# Shaping a nanobody against a DUF7662 domain

An aspartate sits on a helix of the DUF7662 domain-containing protein from Phenylobacterium sp., sharing a charged patch with a glutamate and an arginine. This is the site facing our binder, a 121-residue nanobody. Nothing here is measured: the complexes are computer models, and the binding outcomes are predicted from them.

Target sequence: MGKYDPLRAYLRRKRGEPVELSFDDLERILHALLPKGAQHHDWWSNDVADDAKTVQHHAWLDAGYEATLLPGERVSFRRRSPPA

Starting nanobody: QVQLVESGGGLVQAGGSLRLSCAASGYTFGMYKFGWFRQAPGKEREGVAAMFIEENFPLYADSVKGRFTISRDKGKNTVYLQMDSLKPEDTATYYCAAFLKRGGTAILQHWGQGTQVTVSS

This is the structural model for those sequences.
Amino acid sequence: MGKYDPLRAYLRRKRGEPVELSFDDLERILHALLPKGAQHHDWWSNDVADDAKTVQHHAWLDAGYEATLLPGERVSFRRRSPPA
Amino acid sequence: QVQLVESGGGLVQAGGSLRLSCAASGYTFGMYKFGWFRQAPGKEREGVAAMFIEENFPLYADSVKGRFTISRDKGKNTVYLQMDSLKPEDTATYYCAAFLKRGGTAILQHWGQGTQVTVSS
């Protein structure tokens, strides 16, 4: 079970509905602290090669979402646009 | 209005243990989380351990999991950090933090003054 698998499962249950979560919400879902890198926009990047070593990107991207870091330690998750 | 007082820091040999304490007093309405954070010189402050008060289960950073244990005394608004198997990399100023919701989405944060932990090789 990967560290971020609970987030992927949570987002899949939302079925494309927009979701906004605080870092507290995320840590409750993960049962773990977010790393300090999560304070920075690049940690939440959606343009990541499939062979990247960071596993957190797959949590929301594989659930069909894109993430955006917001002010105040909040993250917006929105459905990734369907391919044309 | 919340006051946090940390204690228990000091100098210890690698492999040793320390126990930090943090007592919260004052107006604590809406307090929902305790946290331990640390900052080494020239580095960003990072979370070490936290506890959501109602859920009463701990969260840890990867770098300390299995070595550090957060706990709390329900009756005294005191949180502890037991630090075992200390490494020189754990050297930092350790801060206790309390997090409160008092309406709306804003999170109020209160921080202690910090206690120094130094782990010699």

Residues are numbered sequentially along each chain, without an antibody numbering scheme. The target's helical patch comprises D24, E27 and R28, with H31, A32 and L33 in a nearby loop. The nanobody meets them with Y32 and K33 from CDR1, its first binding loop, and F52, E55, F57 and L59 from CDR2, while its framework reaches target L33 and K3.

Each round makes swaps in the running best, initially the starting nanobody, and is compared with it. Swaps always refer to binder residues.

## 1. Y32N + K33H

With Y32N + K33H, predicted binding is reduced. Binder Y32 hydrogen-bonds to and packs against target D24, while K33 forms salt bridges with D24 and E27. Neither shorter replacement keeps a steady contact. Elsewhere, binder K101 pairs with D24 and the G103 backbone hydrogen-bonds to target R74, apparently without making up the loss.

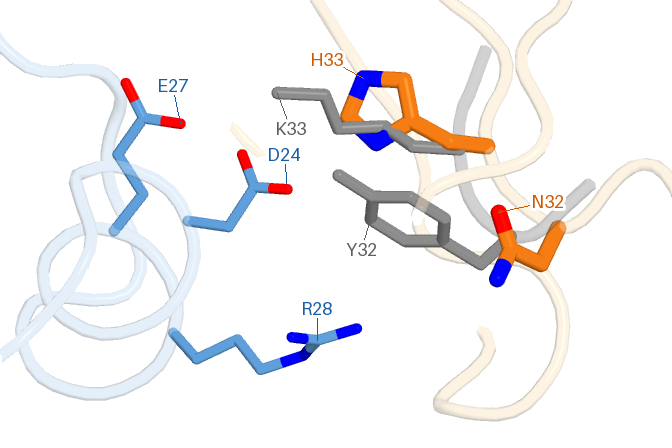
Y32N + K33H near target D24, E27 and R28, with old side chains in gray, new ones in orange and target residues in blue. Throughout, dashed lines are the polar contacts of just the one model drawn; the text follows the consensus of the predictions, so the two can differ.

## 2. Y32R + F52Y

Y32R + F52Y makes a far poorer predicted binder. The original rings both rest on target D24, with F52 also covering R28, but the variant has no reliable docked position. Arginine might seem a natural partner for D24, yet opposite charge alone does not guarantee a fit.

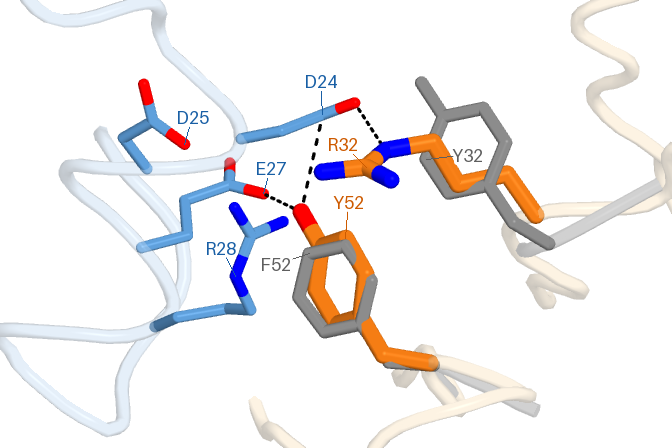
Y32R + F52Y beside target D24, E27 and R28.

## 3. F57Y + L59V

Computed binding goes down with F57Y + L59V. In CDR2, Y57 keeps the packing on target H31 and adds a hydrogen bond to it. V59 still touches target H31, A32 and L33 but loses leucine's contact with E27. The shorter reach may cost more than the new bond supplies.

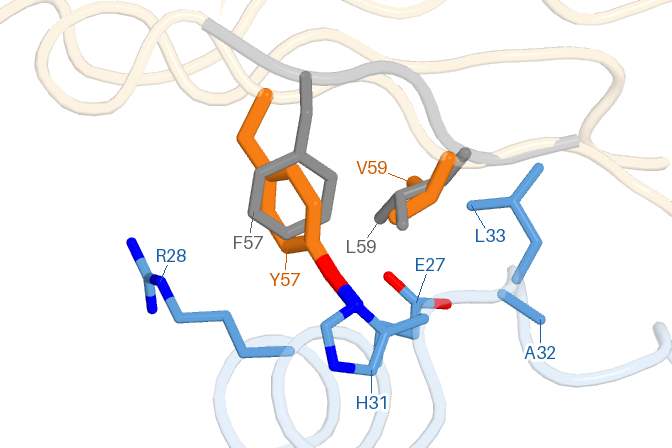
F57Y + L59V with target E27, H31, A32 and L33.

## 4. K33N + L59D

Predicted affinity falls sharply with K33N + L59D, and the model cannot place the nanobody with confidence. Asparagine lacks the charge that pairs binder K33 with target D24 and E27. Aspartate puts a negative charge where L59 packs against E27 and the loop. Either could be damaging.

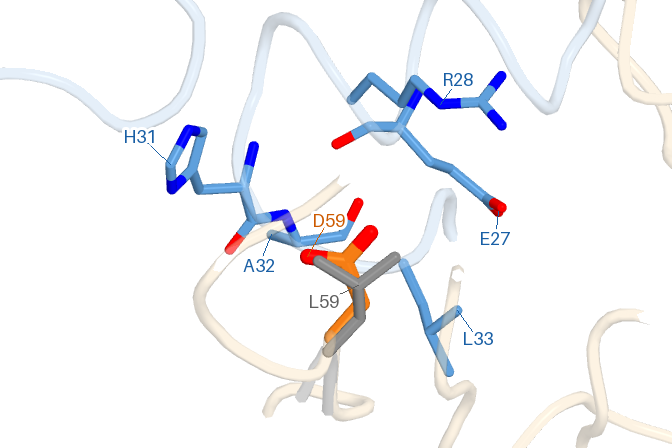
L59D, overlaid on the earlier design's pose, near target E27, H31, A32 and L33.

## 5. K33L + F52Y

K33L + F52Y is expected to hurt badly, and no dependable pose emerges. Leucine cannot reproduce lysine's salt bridges to target D24 and E27. That looks the more drastic change, since position 52 only gains a hydroxyl, but the pairing prevents firm blame.

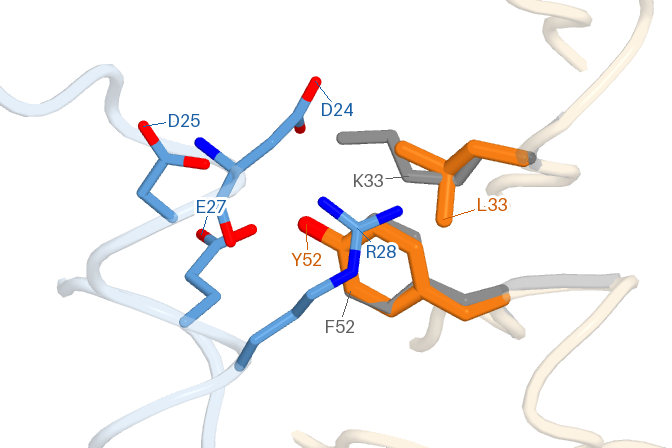
K33L + F52Y, superimposed on the earlier pose, by target D24, E27 and R28.

## 6. F52L + L59F

With F52L + L59F, predicted binding is greatly reduced and the docking becomes uncertain. The binder loses the ring lying on target D24 and R28 and gains one where leucine meets the target loop. Overall composition is the same, which suggests that shape at each position matters.

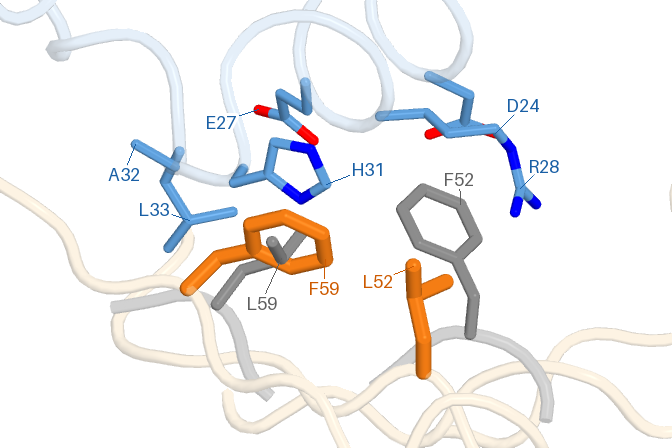
F52L + L59F among target D24, R28, H31 and L33.

## 7. F52I + L59N

F52I + L59N gives a much poorer predicted binder, with no trustworthy pose. Isoleucine lacks the flat face that F52 presents to target R28. Asparagine is close to leucine in size, but its polar amide is probably ill suited to target A32 and L33.

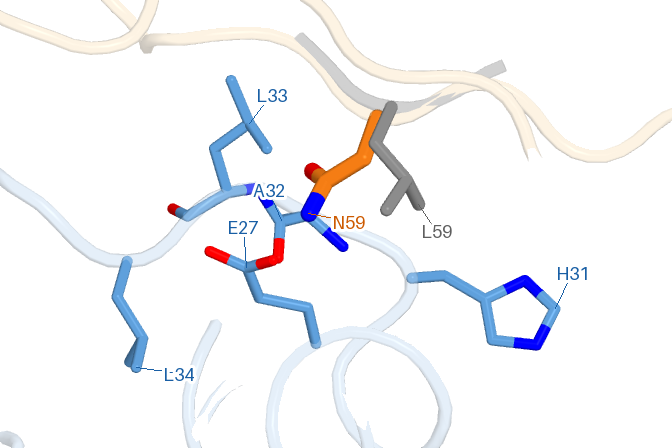
L59N, placed in the earlier pose, beside target E27, H31, A32 and L33.

## 8. F52W + F57V

Predicted affinity falls with F52W + F57V. Tryptophan preserves the packing on target D24 and R28, so position 52 can accommodate a larger ring. Valine loses the contact F57 makes with target H31. That is the visible loss, though the bulkier tryptophan may carry its own cost.

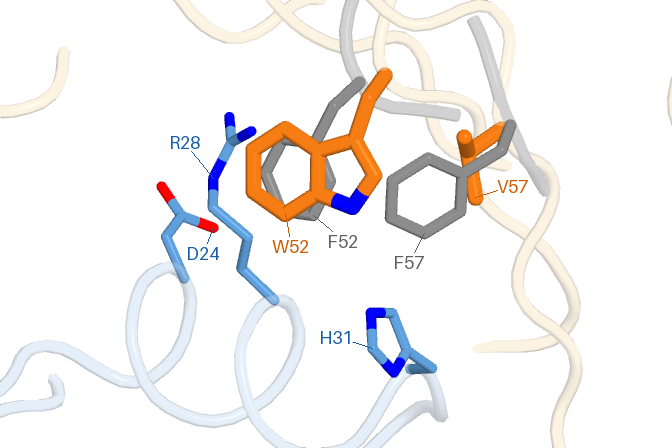
F52W + F57V against target D24, R28 and H31.

## 9. F52Y + F57S

F52Y + F57S leaves predicted binding essentially unchanged. Y52 still packs on target D24 and R28 and now hydrogen-bonds to D24 and E27, while S57 lets go of H31. Gain and loss may cancel. A ring at 57 is evidently dispensable in this model, but the swaps are not carried forward.

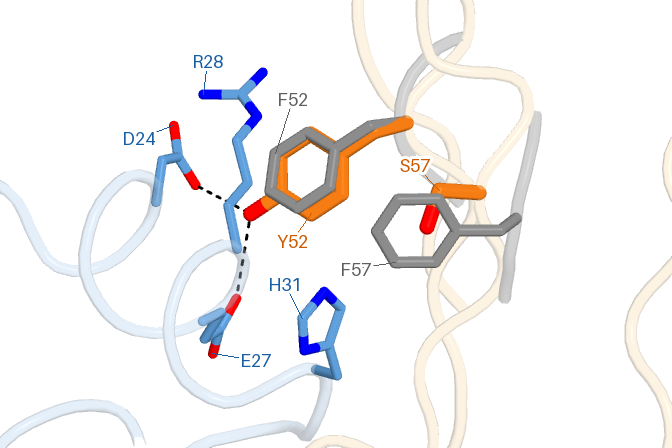
F52Y + F57S with target D24, E27, R28 and H31.

## 10. F52Y + L59M

Computed binding drops with F52Y + L59M. Y52 again adds hydrogen bonds to target D24 and E27, and M59 touches the same residues as leucine, so the contacts do not explain the decline. Methionine's flexibility, or the cost of stripping water from the tyrosine hydroxyl, could contribute.

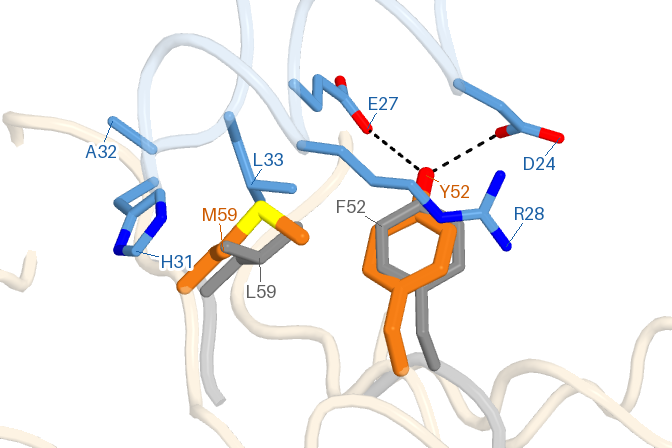
F52Y + L59M facing target D24, E27, H31 and L33.

## 11. Y32N + L59R

Y32N + L59R is expected to hurt severely, and the nanobody finds no convincing placement. N32 removes the ring from target D24, while R59 brings a long, charged chain to leucine's spot on the target loop. Round 1 retains a pose with N32, which casts suspicion on the arginine.

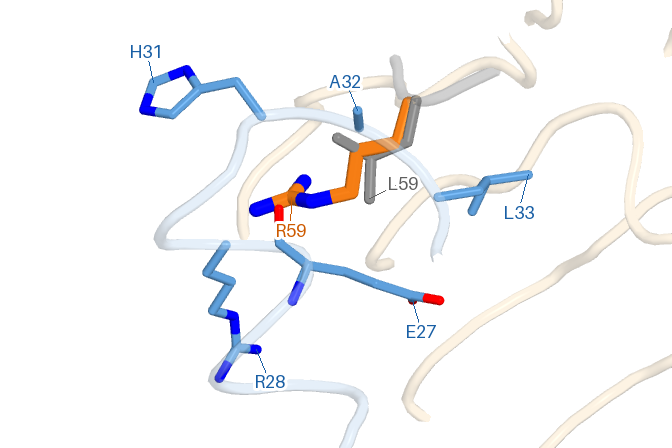
L59R near target E27, H31, A32 and L33.

## 12. Y32I + K33Y

Predicted affinity falls steeply with Y32I + K33Y, leaving the binding geometry unresolved. Isoleucine cannot supply Y32's hydrogen bond to target D24, and tyrosine lacks K33's charge for D24 and E27. Moving the tyrosine one place along CDR1 seems no substitute for the original arrangement.

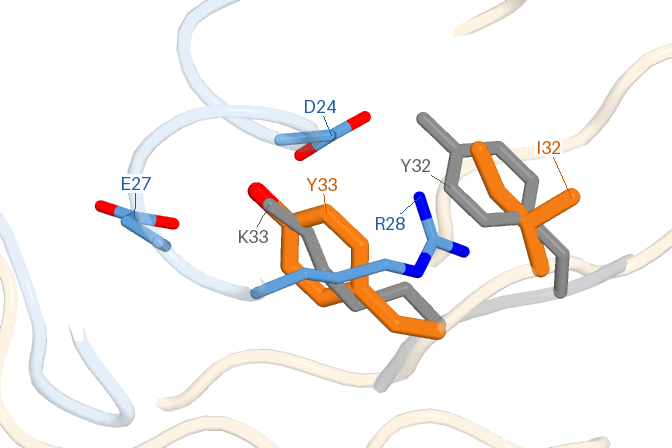
Y32I + K33Y, laid over the earlier pose, near target D24, E27 and R28.

## 13. Y32F + F57V

Y32F + F57V yields a poorer predicted binder. Phenylalanine still packs on target D24 but has no hydroxyl to hydrogen-bond with it, and V57 again loses H31. Since round 9 gives up H31 contact at 57 without a net cost, the missing hydroxyl is a plausible contributor.

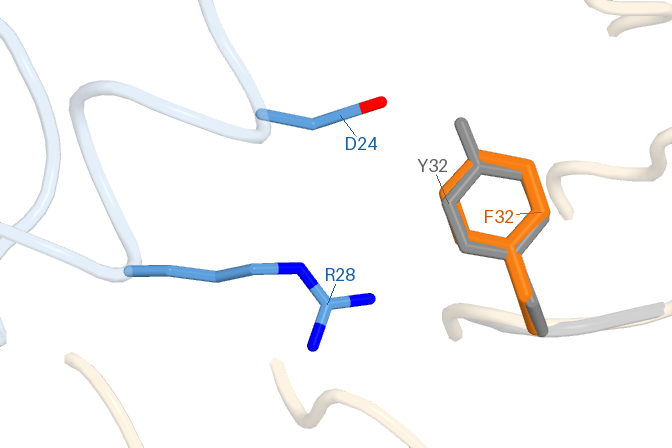
Y32F beside target D24 and R28.

## 14. K33R + L59Q

With K33R + L59Q, computed binding goes down a long way, and no pose is credible. Arginine preserves the positive charge facing target D24 and E27, whereas glutamine makes the side chain against A32 and L33 polar. Every polar replacement for binder L59 so far accompanies an uncertain pose.

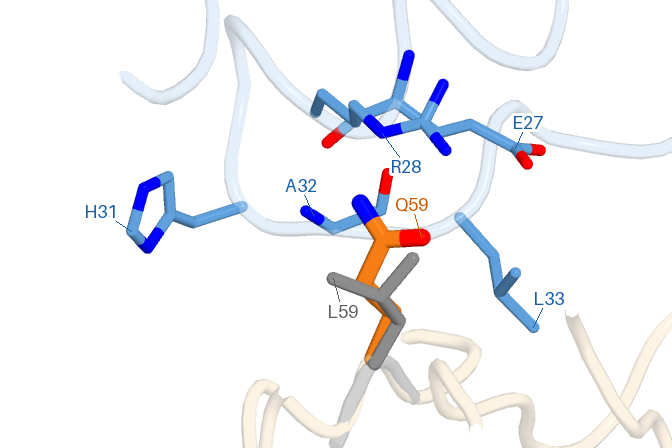
L59Q, set onto the earlier pose, by target E27, H31, A32 and L33.

## 15. F52S + F57Y

Predicted binding is much reduced by F52S + F57Y, and the complex cannot be modelled confidently. Y57 sits against target H31 in round 3, so the likelier cause is serine, which is too small to cover D24 and R28 as F52 does.

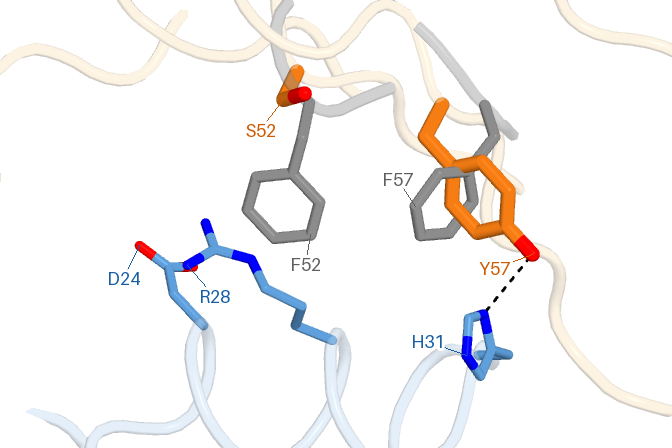
F52S + F57Y near target D24, R28 and H31.

## 16. Y32F + K33R

Y32F + K33R is expected to hurt. R33 keeps the salt bridges to target D24 and E27, and F32 keeps its packing on D24, but the tyrosine's hydrogen bond disappears. That bond may be the difference, although arginine's broader tip could also fit less well.

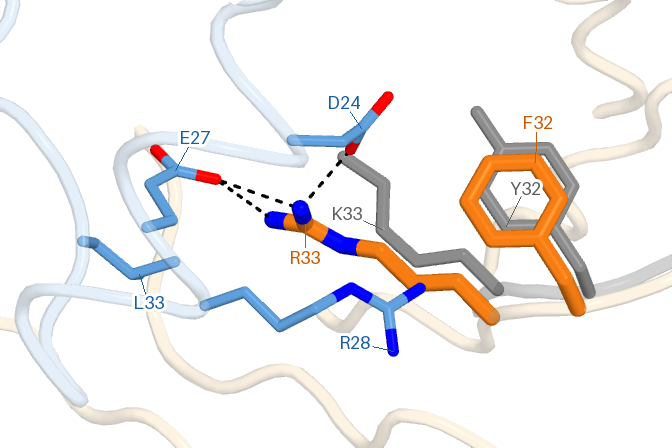
Y32F + K33R with target D24, E27 and R28.

## 17. F57L + A106S

With F57L + A106S, predicted affinity rises. L57 maintains the packing on target H31 and also touches R28, perhaps because leucine settles between them more easily than a rigid ring. Position 106 in CDR3 has no steady target contact before or after, though an indirect effect is possible. Both swaps enter the running best.

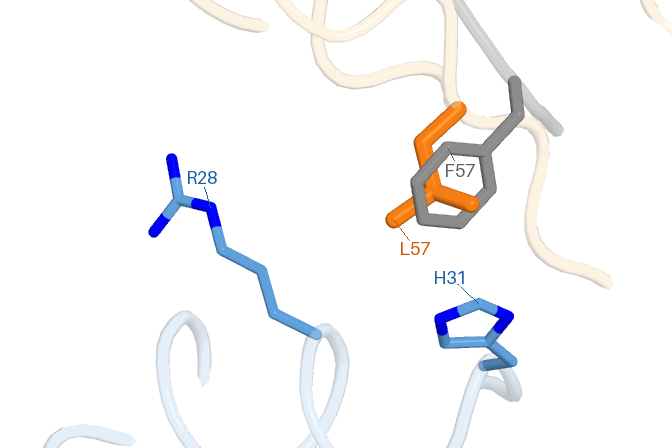
F57L against target R28 and H31.

## 18. Y32F + K33R

On the updated running best, Y32F + K33R makes a far poorer predicted binder. F32 loses the hydrogen bond and now only grazes target D24. Binder K33 pairs with D24 alone in this background, and R33 adds E27, apparently without compensating. Weaker packing at 32 may explain why the penalty exceeds that in round 16.

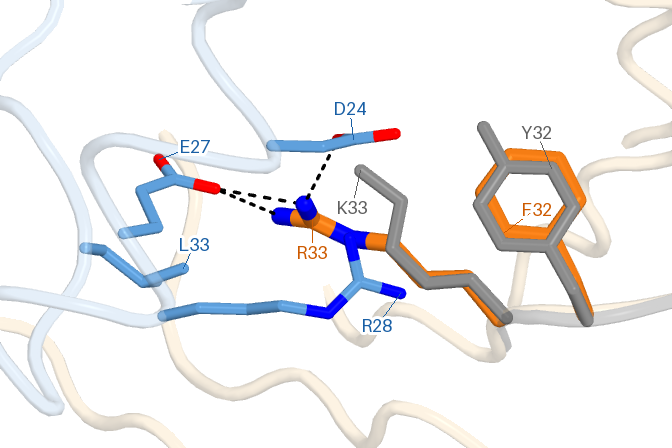
Y32F + K33R around target D24, E27 and R28.

## 19. F34I + F99R

Predicted binding is improved by F34I + F99R. In CDR3, F99 has no steady target contact, whereas R99 forms salt bridges with target D24 and E73. Position 34 in CDR1 stays out of contact. Elsewhere, binder K33 regains E27, F52 packs on E27, and framework E44 hydrogen-bonds to target H40. The added charge pairing is the likeliest reason, though I34 may help position the loops. Both swaps are kept.

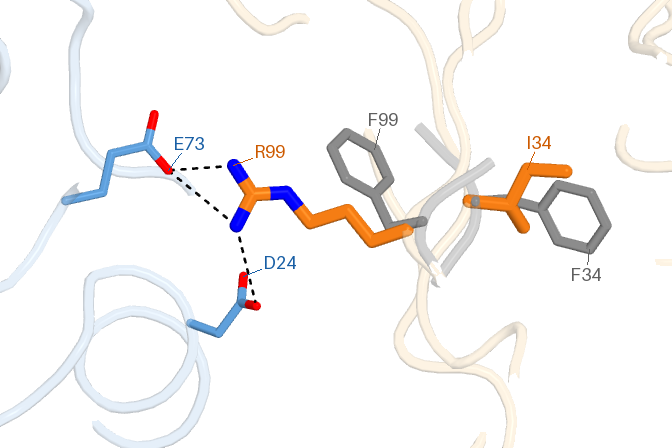
F34I + F99R with target D24 and E73.

## What this target wants

The best design overall carries F34I + F57L + F99R + A106S. It is a far better predicted binder than the start, with a confidently modelled interface.

Final nanobody: QVQLVESGGGLVQAGGSLRLSCAASGYTFGMYKIGWFRQAPGKEREGVAAMFIEENLPLYADSVKGRFTISRDKGKNTVYLQMDSLKPEDTATYYCAARLKRGGTSILQHWGQGTQVTVSS

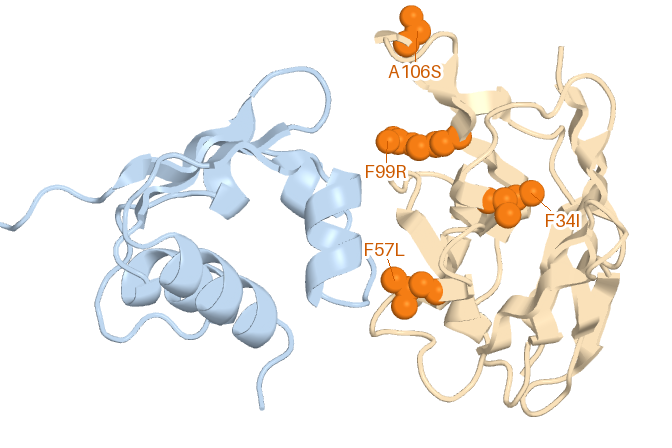
The final complex, with the target in pale blue, the binder in pale orange and side chains that differ from the start as orange spheres.

The predictions favor surrounding target D24 with complementary chemistry: tyrosine at binder position 32 for packing and a hydrogen bond, lysine at 33 to pair with D24 and E27, and arginine at 99 to link D24 with E73. At 52 they favor an aromatic ring over D24, E27 and R28, with phenylalanine retained and tyrosine tolerated in one pairing.

Along the target loop, the models prefer leucine at 57 against H31 and leucine at 59 against E27, H31, A32 and L33. Other contacts are present but never tested by a swap: binder E55 pairs with target R28, D62 pairs with K3, E44 hydrogen-bonds to H40, E46 packs on K36, and Y60 bonds backbone to backbone with L33.

The predictions argue against losing the tyrosine at 32, the positive charge at 33 or the ring at 52, and against polar, charged or aromatic side chains at 59. Because every swap comes with a partner, these preferences are inferred from patterns across rounds. They favor keeping the close-fitting core and adding positive charge where it can reach the target's acidic side chains.